The target is bacterial DNA helicase II.

Target sequence: MSMKRTKQRGAGGSRDKDDGTDFWAKPTEPERSWDEQMDGKPDDAFVQYVLSQRYTKGQLVLHAKFGKGVVTDAEASRVEILFQDGKKKLGHGQA

Starting minibinder sequence: PLEFVRKFLRQSGDDLEFVRANKYGLLEYAEMMARRPEDRERYYKEAERIVDEYIAELERRNQ

Predicted complex (target, then binder):
């Protein structure tokens, strides 16, 4: 009896930690799938991907070959975008 | 616009996966830089030749 409450209390404490733990935690929580991230997104939320445009994390793009994607990471000259067939590293802000 | 493509490839760090992922973005960039519609297909095809030749060179090095 008490060991179940103790173990469940450990799990229940997660809401106290979630507010500030994403910067130091390894990704133990599942990342949202491409399907989940595209669900409910209107077509006009997607901007055409071009090499010369800059993008930021969370931005929705439409690539001529790879289709709809979402920016998962952005560096000075490279961006990582999640497409239906996987993550790809692309250029951005190229001029 | 073809010099932009060559510059991008020189700065790719011989990363074959990165070059392959960016191939179509480079081709579309070259096509988009054409001022006249009649030049678009030519720029696209020229960029394609440059990128494919670079990819073939990287593939040979991975032998």
């Amino acid at each position: 009896m008490s060991m179940k409450r103790t173990k469940q209390r450990g799990a229940g404490g997660s809401r106290d930690k979630d507010d500030g733990t994403d910067f130091w935690a390894k990704p133990t929580e599942p990342e949202r799938s491409w399907d989940e991230q595209m669900d409910g997104k209107p077509d006009d939320a997607f901007v055409q991907y071009v090499l010369s445009q800059r993008y930021t994390k969370g931005q929705l793009v439409l690539h001529a070959k790879f289709g709809k994607g979402v920016v998962t990471d952005a560096e000075a000259s490279r961006v990582e975008i999640l497409f239906q067939d996987g993550k790809k590293k692309l250029g951005h802000g190229q001029a | 616009p073809l010099e932009f493509v060559r510059k991008f490839l020189r700065q790719s760090g011989d990363d074959l996966e990165f070059v392959r992922a960016n191939k179509y973005g480079l081709l579309e960039y070259a096509e988009m830089m054409a001022r006249r519609p009649e030049d678009r297909e030519r720029y696209y095809k020229e960029a394609e030749r440059i990128v494919d030749e670079y990819i073939a060179e990287l593939e040979r090095r991975n032998q």

All structures and binding effects described here are computed predictions, not measurements.

Round 1 makes the mutation R36K in the binder, and predicted binding is essentially unchanged. Position 36 lies in a loop, where neither arginine nor lysine keeps up a contact with the target, so exchanging one positive side chain for another probably matters little. The starting design remains the baseline, the best design so far, on which each variant is built and against which it is judged.

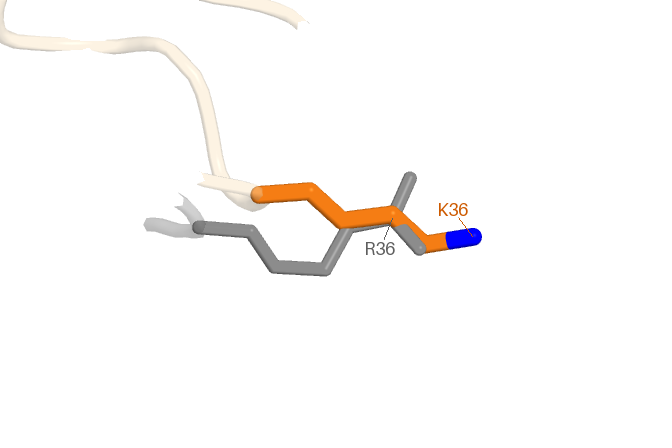
Binder mutation R36K, with the old side chain gray and the new one orange; target residues, blue in close-ups, are too distant to be drawn here. In every panel, a dashed line is a polar contact in that particular model; a bond that most other predictions lack is treated as absent in the text.

Round 2 combines A21I and N22D, and the variant comes out far behind in the prediction. Both sit in the binder's second helix. A21 only grazes target F66, K89 and L90, whereas N22 hydrogen-bonds to the backbone of target K89 and G91 and rests against L90. The variant cannot be placed reliably on the target. Aspartate lacks asparagine's hydrogen-bond donor, a plausible cause, though the bulkier isoleucine may also contribute.

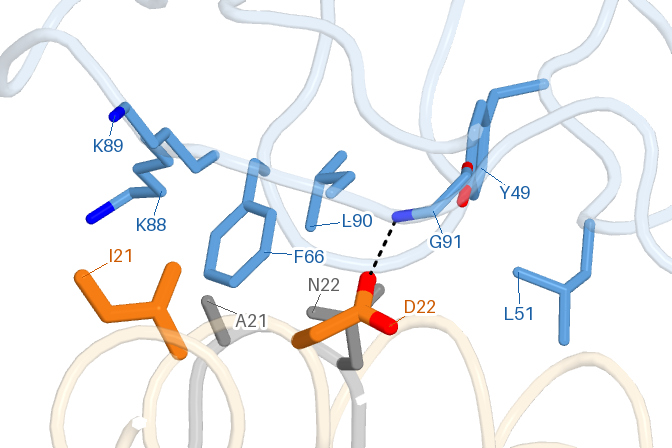
Binder mutations A21I and N22D, with target residues including F66, K89, L90 and G91.

In round 3, Y24F leaves the modelled interaction about as strong as before. The binder's tyrosine, in helix 2, lies against target K65, and phenylalanine does the same. The hydroxyl therefore appears to add little, and the baseline keeps Y24.

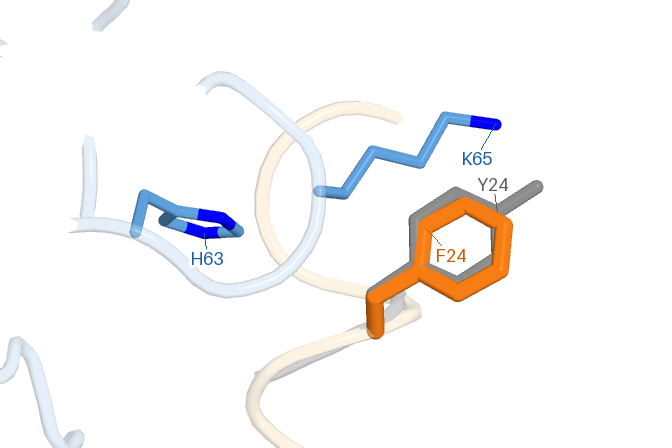
Binder mutation Y24F beside target H63 and K65.

Round 4 pairs S12E with F18Q, and predicted binding is weaker. In binder helix 1, position 12 trades a backbone hydrogen bond to target R78 for a salt bridge with it. In helix 2, F18 lies across target R78, K89 and L90, while glutamine engages only K89, through packing and a hydrogen bond to its backbone. Binder F8 also gains contact with target L51. The new interactions may not make up for the broad aromatic surface, although the two mutations are not separated.

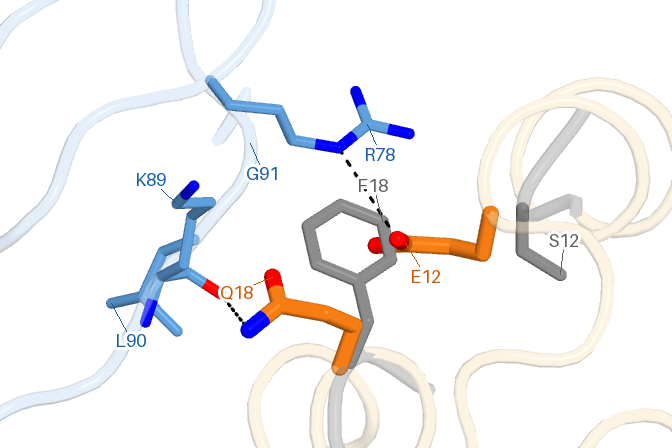
Binder mutations S12E and F18Q near target R78, K89, L90 and G91.

With N22D and E28D in round 5, the modelled interaction gets much weaker. Binder E28, in helix 2, has only a glancing contact with target A64 in the baseline, and the variant has no dependable bound arrangement. N22D is common to this round and round 2, which points to the loss of the amide facing the target backbone, without isolating it.

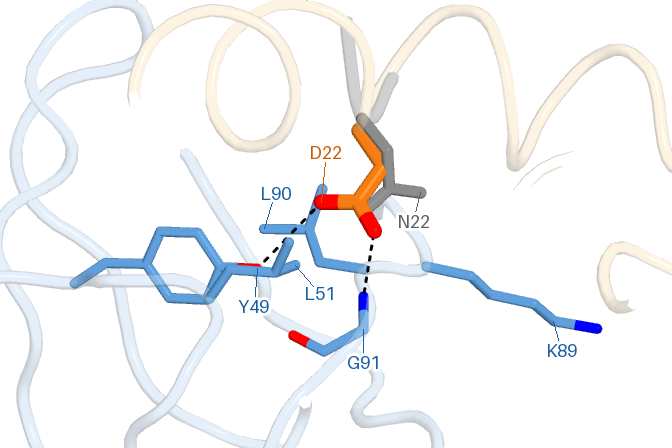
Binder mutation N22D among target Y49, L51, K89, L90 and G91.

Round 6 introduces N22W and Y24E, a pair predicted to weaken binding greatly. Tryptophan puts a large ring where the binder's small amide meets the backbone of target K89 and G91, and glutamate removes the ring that lies against target K65. The variant's placement is too uncertain to give new contacts. Crowding and lost hydrogen bonds at position 22 are a reasonable guess, with the share of Y24E unknown.

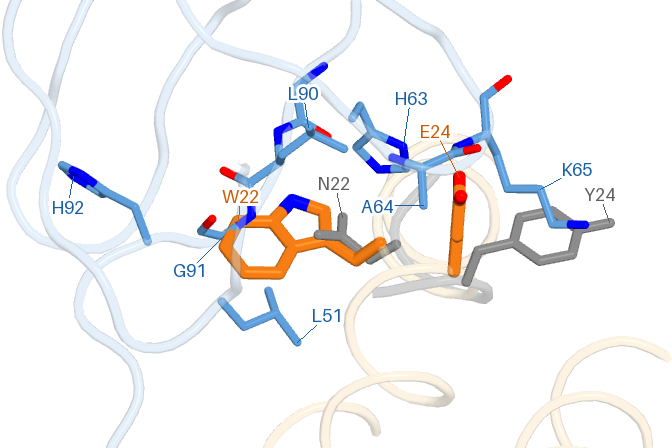
Binder mutations N22W and Y24E, laid onto the baseline pose, with target residues including K65, K89, L90 and G91.

Round 7 tries D15S with Y24F and comes out about level with the baseline in the prediction. Binder D15, in a loop, forms a salt bridge with target R78, while serine makes no lasting contact. F24 again keeps the contact with target K65. Since Y24F alone is neutral, the salt bridge seems dispensable, perhaps because water competes for the charged groups. Neither mutation is kept.

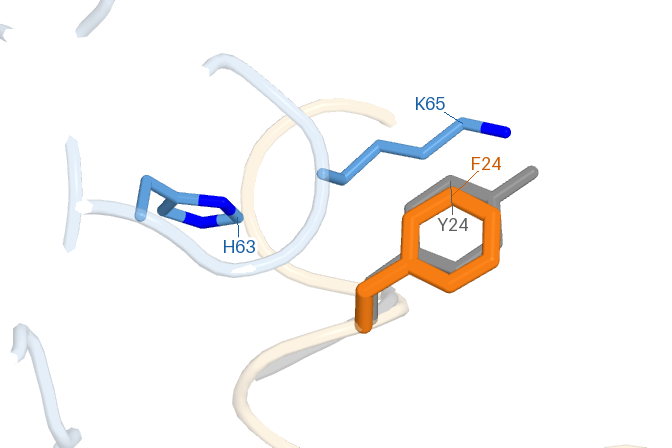
Binder mutation Y24F, shown with target H63 and K65.

Round 8 makes N22L alone, and predicted binding is much weaker. Leucine is close to asparagine in size, but its side chain cannot hydrogen-bond to the backbone of target K89 or G91, and no trustworthy pose emerges. Here the effect belongs to binder position 22. Together with the aspartate and tryptophan variants, it suggests that this target strand needs a compact, neutral, polar partner.

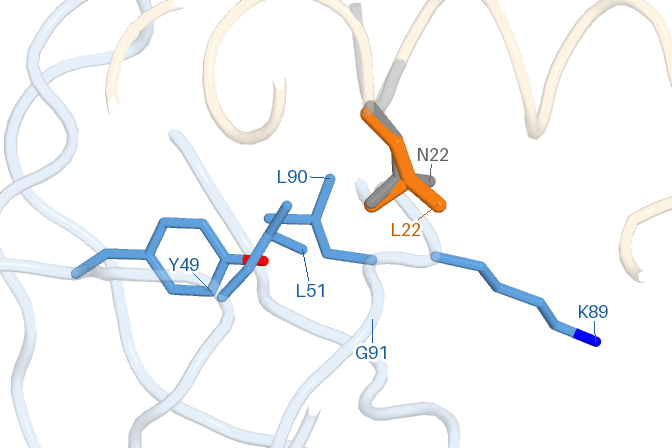
Binder mutation N22L, laid onto the baseline pose, near target Y49, L51, K89, L90 and G91.

In round 9, S12D and F18V put the design far behind in the prediction. In the baseline, binder S12 makes a backbone hydrogen bond to target R78, and F18 covers target R78, K89 and L90. The variant's contacts cannot be assigned with confidence. Valine is probably too short to span that patch and is also less suited to a helix. As in round 4, however, position 12 changes too, so the cause is shared or unresolved.

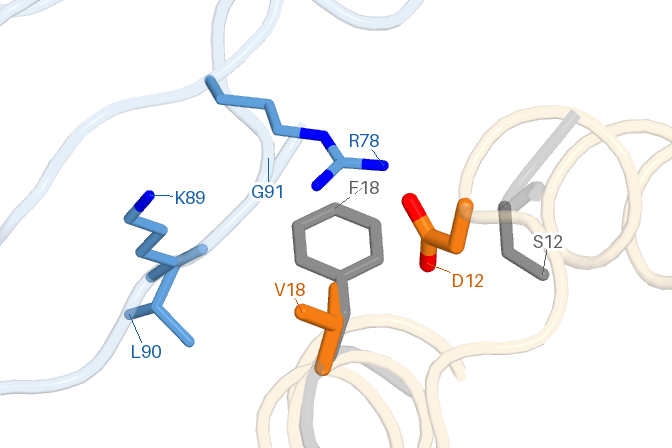
Binder mutations S12D and F18V, laid onto the baseline pose, with target R78, K89, L90 and G91.

Round 10 brings together D15N and L26K, and the modelled interaction gets far weaker. D15N removes the charge that pairs with target R78, and L26K puts a charge where binder helix 2 rests on target L51. No reliable complex is predicted. Because round 7 tolerates losing the salt bridge, the likelier cause is lysine against a hydrophobic side chain.

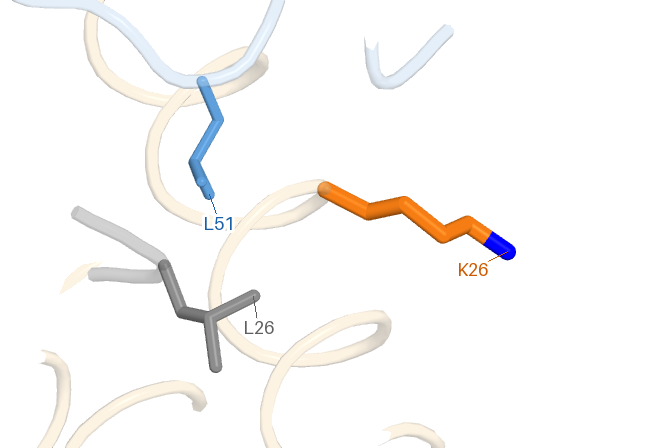
Binder mutation L26K, laid onto the baseline pose, beside target L51.

The mutations of round 11, F8H and A21E, are predicted to weaken binding. Histidine keeps the contact of binder F8, in helix 1, with target Q94. Glutamate reaches target K88, where alanine only skims the nearby surface, and binder E28 settles against target A64. These contacts do not explain the loss. A more polar ring at position 8 or the cost of partly burying a charge at 21 could be responsible.

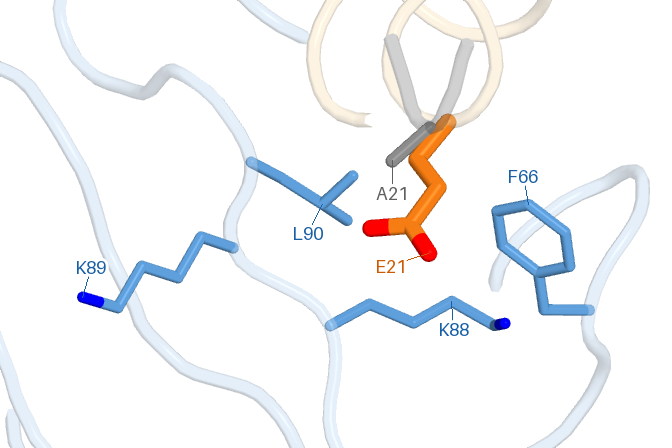
Binder mutation A21E with target F66, K88, K89 and L90.

Round 12 makes Y24L, and predicted binding is stronger. The binder's tyrosine lies against target K65 alone, while leucine contacts both A64 and K65. As phenylalanine changes little here, the gain probably comes from shape, with a branched aliphatic side chain fitting this target loop better than a flat ring. Y24L joins the baseline.

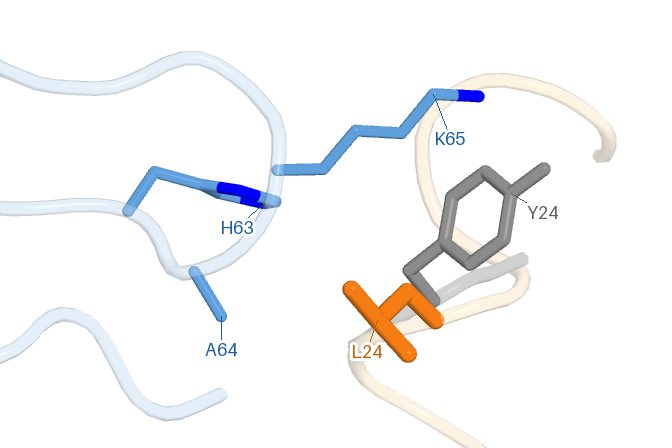
Binder mutation Y24L beside target H63, A64 and K65.

In round 13, G25A comes out behind the new baseline in the prediction. Binder G25, in helix 2, only brushes target L51. Alanine presses against it, and binder F18 gains contact with target G91. Added contact and alanine's usual preference for helices would both suggest a benefit, so one inference is that the methyl group disturbs a close fit. Glycine stays.

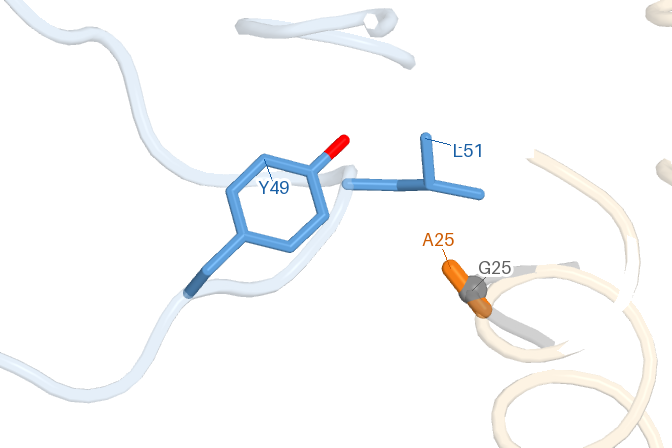
Binder mutation G25A near target Y49 and L51.

Round 14 combines K7R and A21N, and the modelled interaction gets stronger. In binder helix 1, K7 has no persistent partner, while arginine just reaches target Q94. N21 lies against target K88, and binder F8 gains contact with target L51 and G91. Meanwhile, the hydrogen bonds from binder S12 to target R78 and from binder N22 to the target K89 backbone disappear. Glutamate at 21 also reaches K88 in round 11, so that contact alone may not explain the gain, and neither mutation can take sole credit. Both are carried forward.

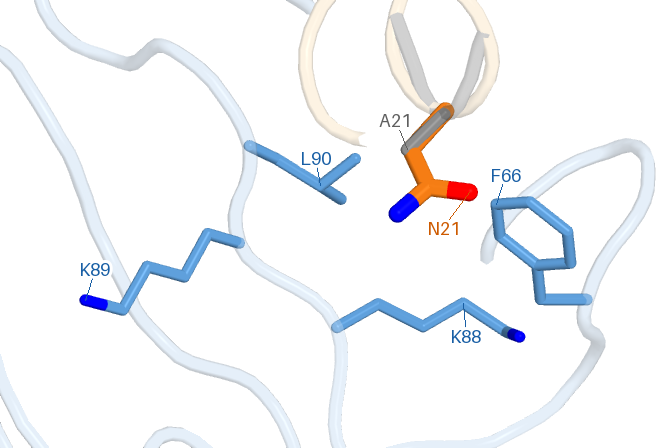
Binder mutation A21N with target F66, K88, K89 and L90.

With F8M in round 15, predicted binding is weaker. Binder F8 now contacts target L51, G91 and Q94, and methionine keeps L51 and Q94 but loses G91. At target R78, the backbone hydrogen bond from binder S12 returns and the salt bridge from binder D15 goes. A rigid ring may fill this space better than a flexible chain, and the baseline retains F8.

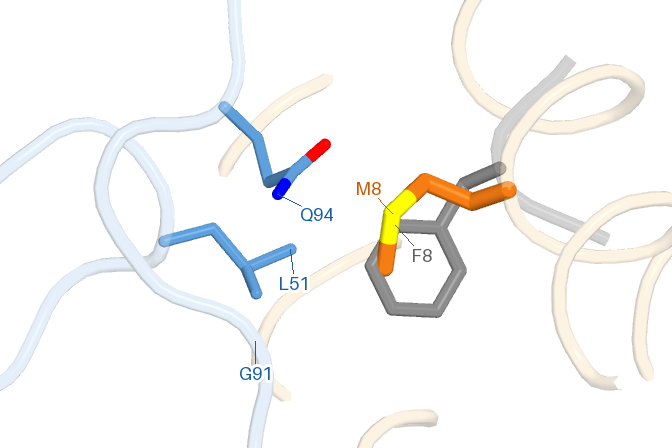
Binder mutation F8M among target L51, G91 and Q94.

Round 16 tests F4Y, which is predicted to weaken binding. In the baseline, binder F4 in helix 1 sits against target L51 and Q94, whereas tyrosine contacts target A95 instead. The added hydroxyl may be hard to accommodate near the hydrophobic L51, shifting the ring away. The mutation is dropped.

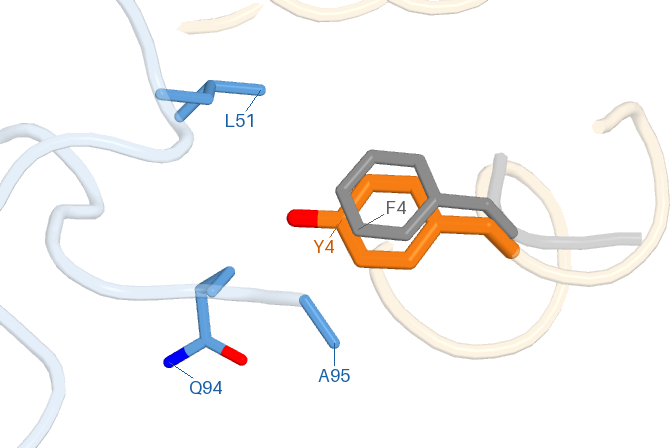
Binder mutation F4Y with target L51, Q94 and A95.

Round 17 pairs S12A with Y29E, and the design comes out ahead in the prediction. Binder position 12 has only marginal contact with target R78 before and after. In helix 2, Y29 has no stable partner, but glutamate hydrogen-bonds to target S52. Binder F8 loses its contacts with target L51 and G91. The new hydrogen bond is a plausible source of the gain, though alanine may also help by stabilizing helix 1. Both mutations enter the baseline.

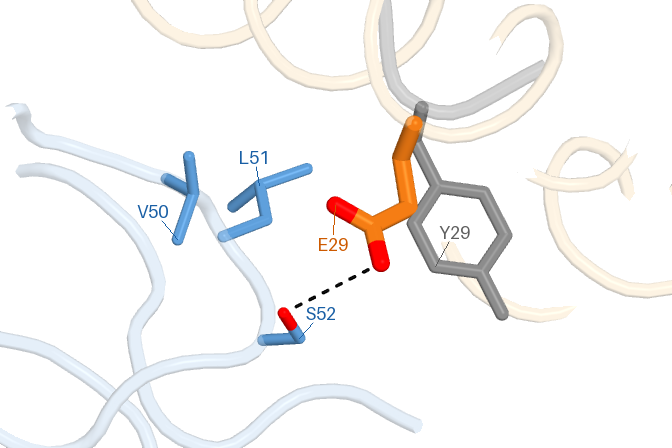
Binder mutation Y29E near target V50, L51 and S52.

In round 18, L24Y and G25A make the modelled interaction weaker. Tyrosine keeps target K65 but gives up A64, alanine again presses on target L51, and binder F18 again picks up target G91. The result agrees with rounds 12 and 13, which separately favor leucine at 24 and glycine at 25, and the baseline is unchanged.

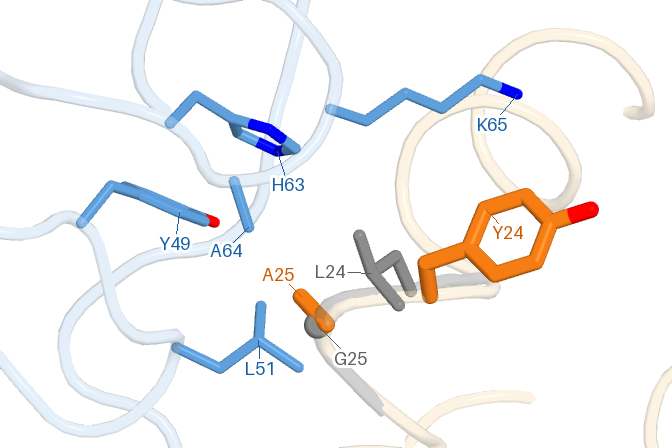
Binder mutations L24Y and G25A with target Y49, L51, H63, A64 and K65.

The best design overall is that of round 17, which carries K7R, S12A, A21N, Y24L and Y29E. Its predicted binding is much stronger than that of the starting design, and its interface is modelled with confidence.

Final sequence: PLEFVRRFLRQAGDDLEFVRNNKLGLLEEAEMMARRPEDRERYYKEAERIVDEYIAELERRNQ

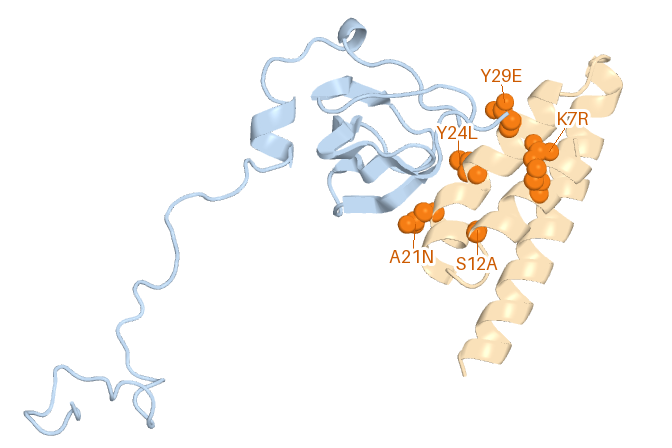
The whole final complex, with the target pale blue, the binder pale orange and the side chains that differ from the start as orange spheres.

Against this target, the predictions favor a binder whose second helix meets the target strand from K88 to G91. The clearest preference is for asparagine at binder position 22, which in the final model hydrogen-bonds to the target G91 backbone and rests on L90. Phenylalanine at 18 covers target R78, K89 and L90, and leucine at 26 covers target L51, although the evidence for both comes from paired mutations. Single mutations support leucine at 24, against target A64 and K65, and glycine at 25. They also support phenylalanine at 4 and 8 in helix 1, both against target Q94, with F4 reaching A95 as well.

Around that core, the predictions favor polar side chains, each tested only as part of a pair. Binder R7 hydrogen-bonds to the target A95 backbone in the final model, N21 lies against target F66 and K88, and E29, introduced with A12, hydrogen-bonds to target S52. Binder loop positions 15 and 36 appear tolerant. The predictions argue against replacing the amide at 22, adding even a methyl at 25, returning to tyrosine at 24, or using tyrosine at 4 or methionine at 8. With less certainty, they also disfavor losing the ring at 18 and placing a positive charge at 26.